The target was a PIN domain-containing protein.

Target sequence: MSYWVIDANIAIRTALDMNEALDNFWKRIDQEQISPCAPRLWMSETTSAIRFLLAQKQITADEAGQAMRTIHGLRVEIIDEDEEICLRALELAGRLGQSKAYDAIYLALAEKLAVDFWTADERLAQRGQDLKLPWIHAIGELNPAV

Starting binder sequence: GGYEKLYQVPKAIRSAKPGTEEGRKAFKKALKTLKKLADEETEEEYKENLKAQLKYYKKLFKKLFN

The two are predicted to dock like this:
Amino acid sequence: MSYWVIDANIAIRTALDMNEALDNFWKRIDQEQISPCAPRLWMSETTSAIRFLLAQKQITADEAGQAMRTIHGLRVEIIDEDEEICLRALELAGRLGQSKAYDAIYLALAEKLAVDFWTADERLAQRGQDLKLPWIHAIGELNPAV
Amino acid sequence: GGYEKLYQVPKAIRSAKPGTEEGRKAFKKALKTLKKLADEETEEEYKENLKAQLKYYKKLFKKLFN
């Protein structure tokens, strides 16, 4: 069994959006017998994102509750950050040119586990690839070119 | 395993147009898939999660399709 680290946006889009790249992503996870995982931070980020959509009245309370059920039904294994991961994330955030370390926590976790990090954020994936961080991938990579 | 089916259930439900036979059929198929996933789930926490989703979507089906 191998892992892929996933970001919060993949889970949120799974619950609330329709996207061909997500079809291919979840199909690939099954085909490759991969288990999705995420740092503890992912729990807070998904909750906060759903709360934001509810506060902005983009979804109803019933929809927010169901979105959270969908997200937690995806069997994403939580792997807690430790000091090693946090120190590495601090360094990676500097390389990414970011003032916050949130994205870098995902990269550092994936690096420590020697697995790929998948994100719905195309800019982050491109930035990481430009910096020669080869374990970062955007879900859009799984769409066939037209 | 089974992640593609877990993804397909909410996708199918979001795509089911109320008031159409195509929507009714797609929604019913999604409910059958979700029930099978819940029945097959061996981890109690995930099984209860899937049962809660099924209960919610059955209620939604009645609201949208009577």

All structures and effects on binding were computed predictions, not measurements.

## Step 1: position 53

Binder glutamine 53 was changed to leucine. The glutamine had hydrogen-bonded to target Gln66 and the Arg69 backbone. Predicted binding deteriorated, so the starting design remained the reference for comparison. Leu53 lay against target Gln66, Arg69 and Thr70, but nonpolar contact apparently could not replace the amide's hydrogen bonds.

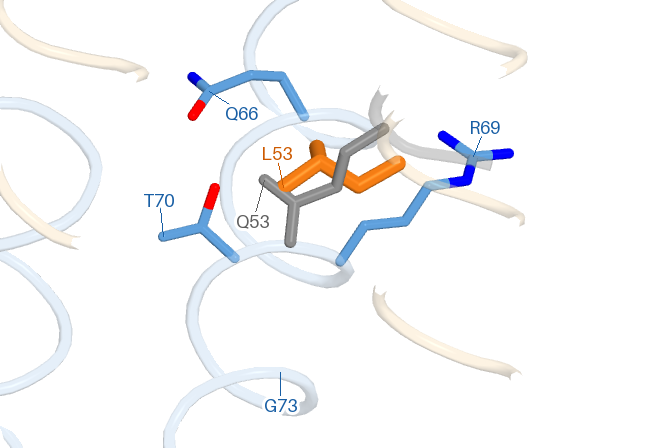
Glutamine 53 to leucine, with the old side chain gray, the new one orange, and target Gln66, Arg69 and Thr70 blue. Throughout, dashed lines are the polar contacts of just the one model drawn; the description keeps to bonds found in a majority of the models.

## Step 2: positions 3, 14, 46, 57

The binder replacements were tyrosine 3 to asparagine, arginine 14 to isoleucine, tyrosine 46 to serine and tyrosine 57 to glutamine. Tyr3 had rested against target Trp26, Ile29, Pro36 and Arg75. The others had touched target Thr14 through Asp17, Arg75 and Gln66, respectively. The changes seemed to hurt predicted binding badly. No reliable complex emerged to show why.

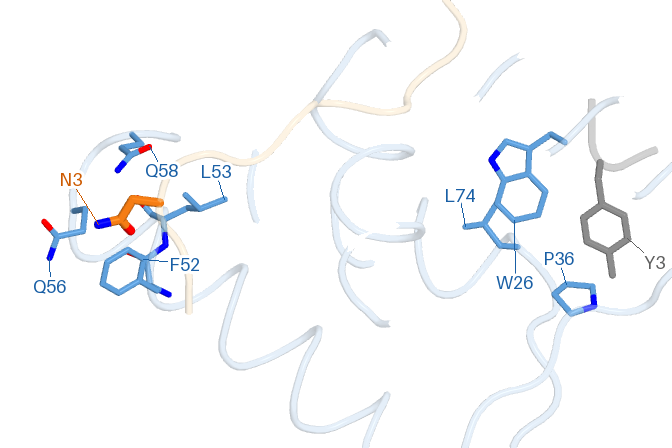
Tyrosine 3 to asparagine, overlaid on the reference pose, with target Trp26, Pro36 and Leu74.

## Step 3: positions 3, 4, 49, 56

This step changed binder tyrosine 3 to valine, glutamate 4 to isoleucine, asparagine 49 to glutamine and tyrosine 56 to phenylalanine. Their target partners had included, in order, Trp26, Lys27, the Arg69 backbone and Gln66. The modelled hold was far looser than the reference's. The binder could not be placed with confidence, leaving the cause unresolved.

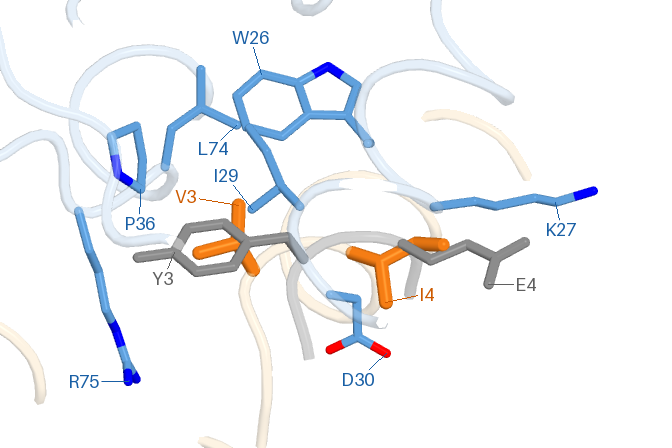
Tyrosine 3 to valine and glutamate 4 to isoleucine, near target Trp26, Lys27 and Asp30.

## Step 4: positions 3, 11, 41, 46

Binder tyrosine 3 went to arginine, lysine 11 to arginine, glutamate 41 to valine and tyrosine 46 to aspartate. Lys11 and Glu41 had formed salt bridges with target Asp23 and Arg75, respectively, and both tyrosines had touched that arginine. The complex was expected to form much less readily. Its geometry was uncertain, though losing aromatic rings and a complementary charge around target Arg75 may have contributed.

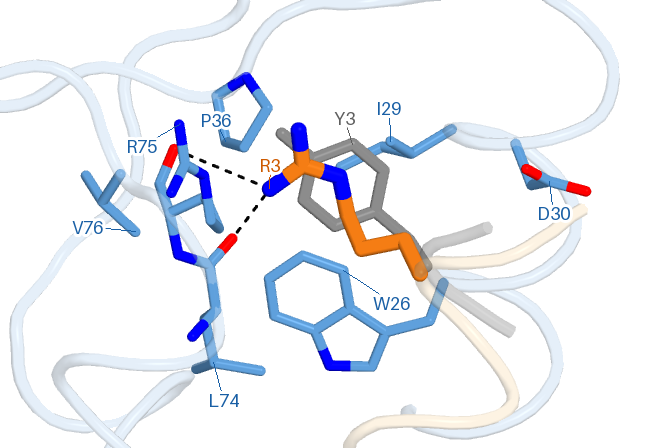
Tyrosine 3 to arginine, near target Trp26, Asp30 and Arg75.

## Step 5: position 3

Binder tyrosine 3 alone was changed to proline. Besides its ring contacts, the tyrosine had hydrogen-bonded through its backbone to target Asp30. Computed binding deteriorated. Pro3 kept only target Trp26 and Ile29, and binder residues 2 to 4 lost their backbone bonds to target Asp30. Proline is smaller and lacks an amide hydrogen, which probably mattered with these neighbours.

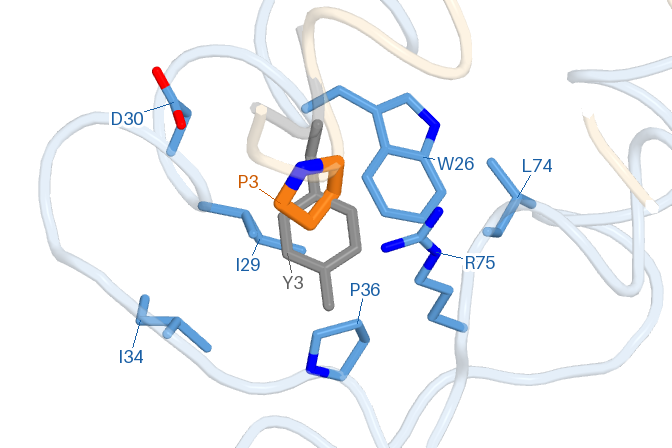
Tyrosine 3 to proline, near target Trp26, Ile29 and Asp30.

## Step 6: positions 7, 41, 46, 52

The binder replacements were tyrosine 7 to serine, glutamate 41 to aspartate, tyrosine 46 to aspartate and alanine 52 to aspartate. Tyr7 had nestled among target Thr14, Leu22, Asp23 and Trp26. Glu41 and Tyr46 had engaged target Arg75, while Ala52 had grazed target Arg69. The set seemed to hurt predicted binding severely. No dependable structure resulted, but removing the well-packed Tyr7 ring was one plausible cause.

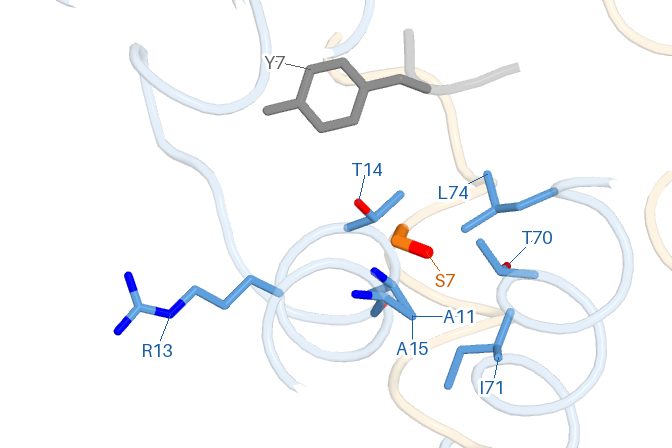
Tyrosine 7 to serine, overlaid on the reference pose, with target Thr14, Ala15 and Leu74.

## Step 7: positions 3, 10, 56, 57

Binder tyrosine 3 went to leucine, proline 10 to histidine, tyrosine 56 to threonine and tyrosine 57 to glutamine. Tyr3 had covered the target's Trp26 patch, Pro10 had brushed target Thr14 and Thr70, and the other tyrosines had pressed against target Gln66. The predicted hold became far looser. His10 hydrogen-bonded to target Thr70 and Leu3 still reached target Trp26, but Thr56 and Gln57 scarcely met target Gln66, which also lost its bond to binder Gln53. Uncovering Gln66 probably contributed.

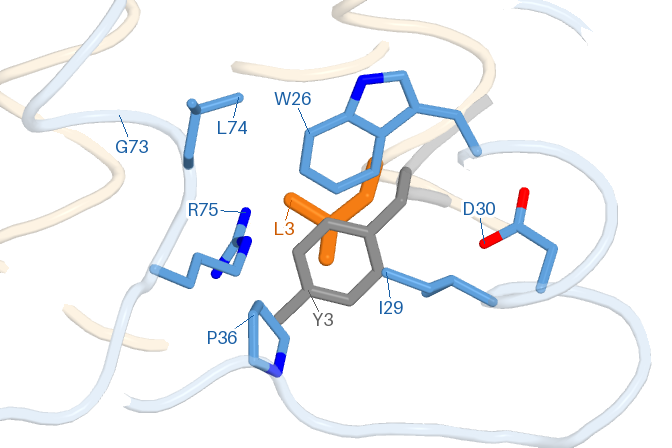
Tyrosine 3 to leucine, near target Trp26, Pro36 and Leu74.

## Step 8: positions 3, 41, 46, 52

This step changed binder tyrosine 3 to leucine, glutamate 41 to tyrosine, tyrosine 46 to lysine and alanine 52 to tyrosine. Ala52 had skimmed target Arg69, and the rest had contacted target Arg75. The complex was predicted to form far less readily. No trustworthy arrangement was found, although removing an acid and adding a lysine near an arginine could have been unfavorable.

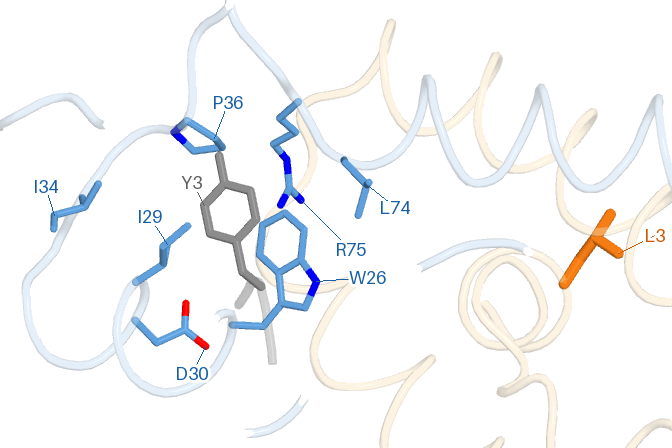
Tyrosine 3 to leucine, overlaid on the reference pose, with target Trp26, Ile29 and Arg75.

## Step 9: position 49

Binder asparagine 49, in the third helix, was changed to threonine. It had hydrogen-bonded to the backbone of target Arg69. Predicted binding deteriorated sharply, and the binder had no convincing placement. Threonine, shorter and branched near the backbone, may have been unable to reproduce that bond.

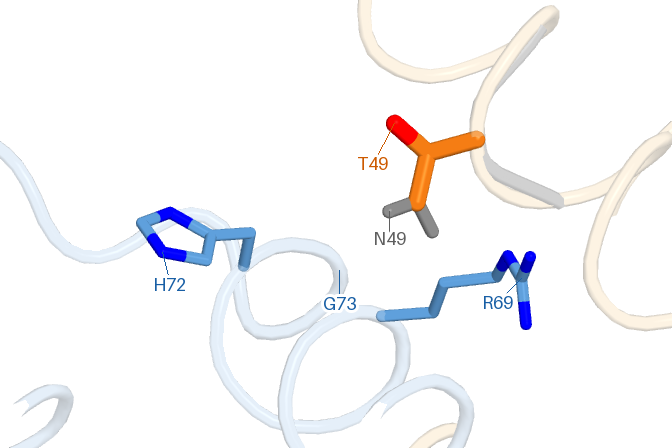
Asparagine 49 to threonine, overlaid on the reference pose, with target Arg69, His72 and Gly73.

## Step 10: position 6

Binder leucine 6, in the first helix, went to aspartate. It had only lightly touched target Gly73 and Arg75. The change seemed to hurt modelled binding. Asp6 made the same faint contacts, but binder Gly2, Glu4 and Tyr7 lost target Asp30, Lys27 and Leu22, respectively. The new charge may have unsettled the helix's seating.

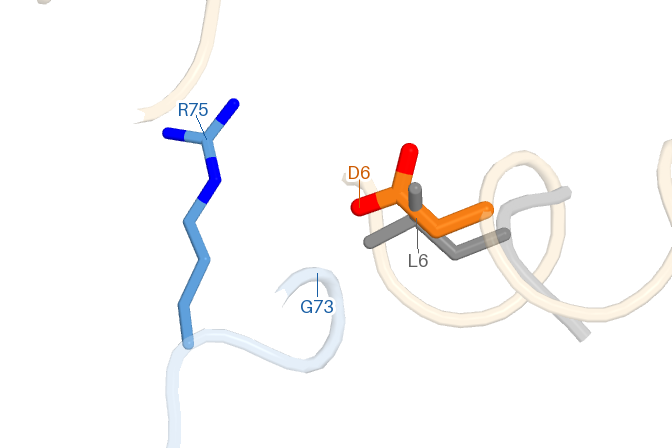
Leucine 6 to aspartate, near target Gly73 and Arg75.

## Step 11: position 10

Binder proline 10, in the first helix, went to valine. It had just reached target Thr14 and Thr70. The replacement left the predicted hold tighter, and this design became the reference. Val10 sat against target Ala15. Binder Tyr3 gained target Asp30 and Leu74, and binder Glu4 gained target Trp26, although binder Tyr7 lost its hydrogen bond to target Asp23. Better packing, or relief from a mid-helix proline, could explain the gain.

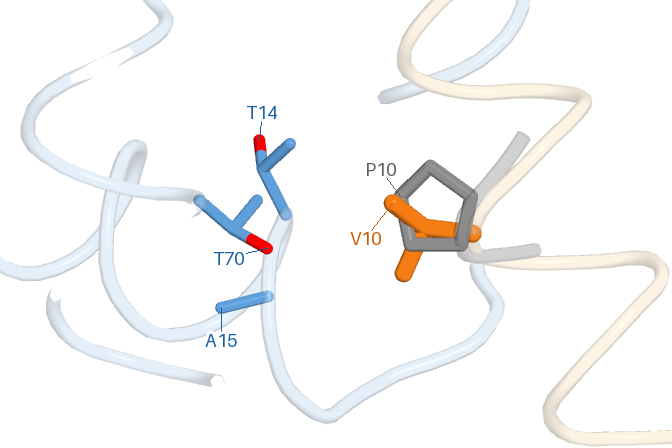
Proline 10 to valine, near target Thr14, Ala15 and Thr70.

## Step 12: position 4

Binder glutamate 4 was changed to tyrosine. It had touched target Trp26 and Lys27, close to the like charge of Asp30. The complex was expected to form about as readily, so the reference stayed. Tyr4 kept that packing and hydrogen-bonded to target Asp23, while binder Gln8 lost its bond to the same residue. Gains and losses may have cancelled.

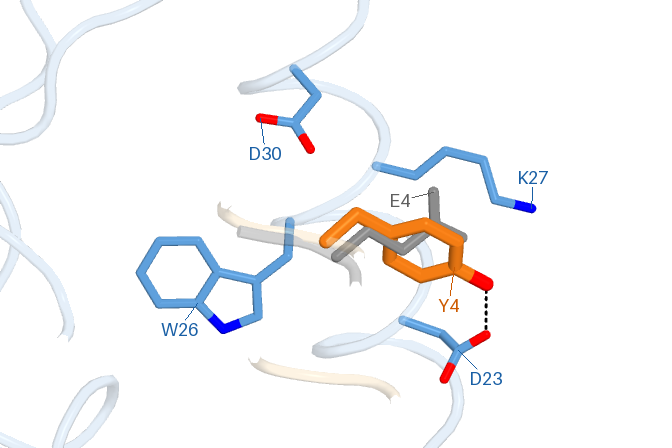
Glutamate 4 to tyrosine, near target Asp23, Trp26, Lys27 and Asp30.

## Step 13: positions 4, 6, 7, 41

The binder replacements were glutamate 4 to glycine, leucine 6 to isoleucine, tyrosine 7 to asparagine and glutamate 41 to aspartate. Their target partners had included Lys27, Gly73 (faintly), Leu22 and Arg75, respectively. Computed binding deteriorated greatly. Asp41 preserved the salt bridge, but Gly4 kept only its backbone bond, Ile6 had no lasting contact, and Asn7 touched just target Met18 and Trp26. Thinner packing along the first helix was the likely cause.

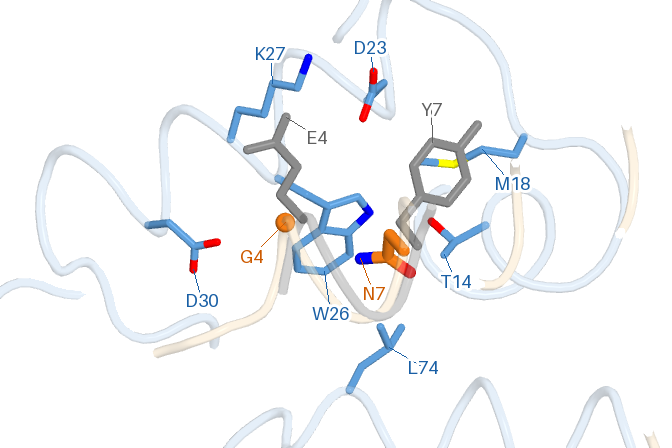
Tyrosine 7 to asparagine and glutamate 4 to glycine, near target Met18, Trp26 and Asp30.

## Step 14: positions 1, 3, 46, 56

Binder glycine 1 went to proline, tyrosine 3 to histidine, tyrosine 46 to aspartate and tyrosine 56 to threonine. Tyr56 had leaned on target Gln66, and the others had contacted target Arg75. The changes seemed to hurt predicted binding greatly. Most contacts survived, and His3 added hydrogen bonds to target Asp30 and the Leu74 backbone. However, binder Gln53 and Tyr57 lost their bonds to target Gln66, possibly the greater cost.

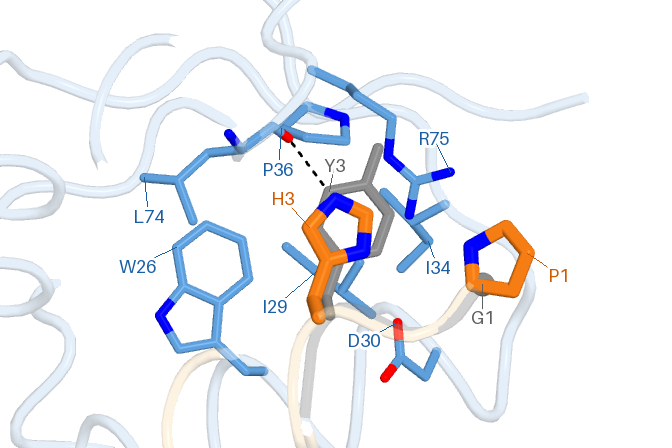
Tyrosine 3 to histidine and glycine 1 to proline, near target Asp30, Leu74 and Arg75.

## Step 15: positions 4, 7, 15, 41

This step changed binder glutamate 4 to asparagine, tyrosine 7 to histidine, serine 15 to threonine and glutamate 41 to leucine. Glu4 and Tyr7 had shared target Trp26, Ser15 had grazed target Met18, and Glu41 had paired with target Arg75. The modelled hold became looser. Asn4 bonded to the backbone of target Gly73 and Leu74, His7 met target Met18 and Trp26, and binder Glu43 took over the salt bridge. The first helix had apparently shifted, at the expense of bonds to target Asp30.

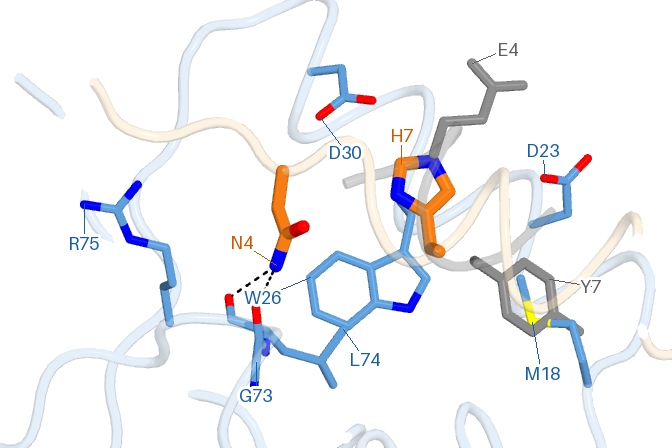
Tyrosine 7 to histidine and glutamate 4 to asparagine, near target Met18, Trp26 and Leu74.

## Step 16: position 58

Binder lysine 58, in the third helix, was changed to glutamate. It had made no persistent target contact. The complex was predicted to form about as readily, and the reference was kept. Glu58 also stayed clear of the target, which probably explained why reversing the charge mattered little.

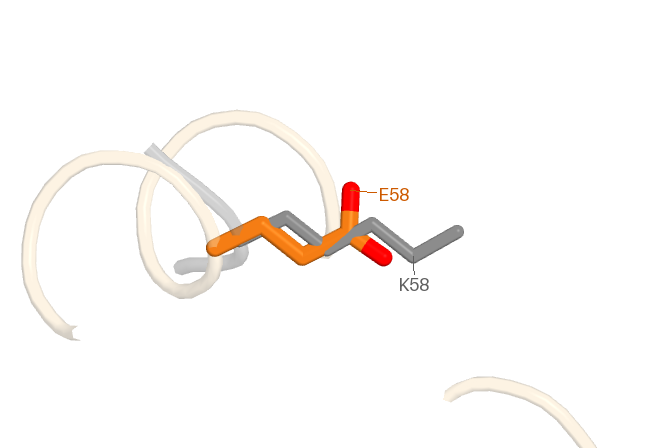
Lysine 58 to glutamate, with no target residue near enough to draw.

## Step 17: positions 3, 4, 14, 43

The binder replacements were tyrosine 3 to proline, glutamate 4 to tyrosine, arginine 14 to methionine and glutamate 43 to serine. Tyr3 and Glu4 had engaged target Trp26 and Asp30, Arg14 had bonded to the backbone of target Leu16, and Glu43 had lacked a steady target partner. Predicted binding improved, making this the reference. Pro3 rested on target Trp26 and Leu74, Tyr4 on target Trp26, Lys27 and Asp30, and Met14 on target Leu16. Individually, Pro3 had hurt the starting design and Tyr4 had been neutral. Perhaps the new ring compensated for the lost one, but no single replacement could be credited.

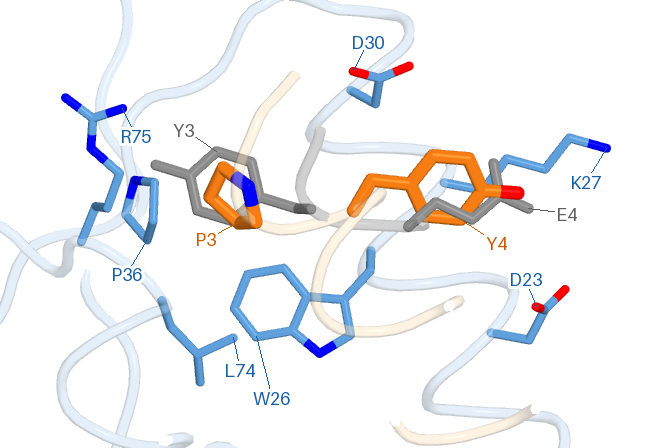
Tyrosine 3 to proline and glutamate 4 to tyrosine, near target Trp26, Lys27, Asp30 and Leu74.

## What the predictions favored

The best design carried Val10 from step 11 and Pro3, Tyr4, Met14 and Ser43 from step 17. It was predicted to bind far better than the start, with a confidently modelled interface.

Final binder sequence: GGPYKLYQVVKAIMSAKPGTEEGRKAFKKALKTLKKLADEETSEEYKENLKAQLKYYKKLFKKLFN

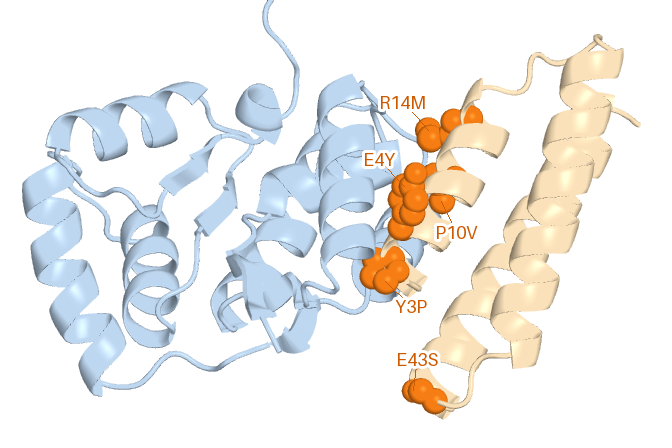
The final complex, with the target pale blue, the binder pale orange, and side chains that differ from the start as orange spheres.

On the binder's first helix, the predictions favored aromatic and nonpolar packing: Tyr7 and a tyrosine at position 3 or 4 around target Trp26, leucine rather than aspartate at 6, and valine rather than proline at 10. Binder Lys11 and Glu41 supplied charges complementary to target Asp23 and Arg75, although neither was tested alone.

On the third helix, they favored the amides Asn49 and Gln53 for hydrogen bonds to the target's Arg69 backbone, with Tyr46 against target Arg75 and Tyr56 and Tyr57 against target Gln66. Single replacements supported the amides, whereas support for these tyrosines came only from combined changes. The predictions argued against giving up those hydrogen bonds, placing an acid at binder position 6, or removing interface rings without supplying other packing.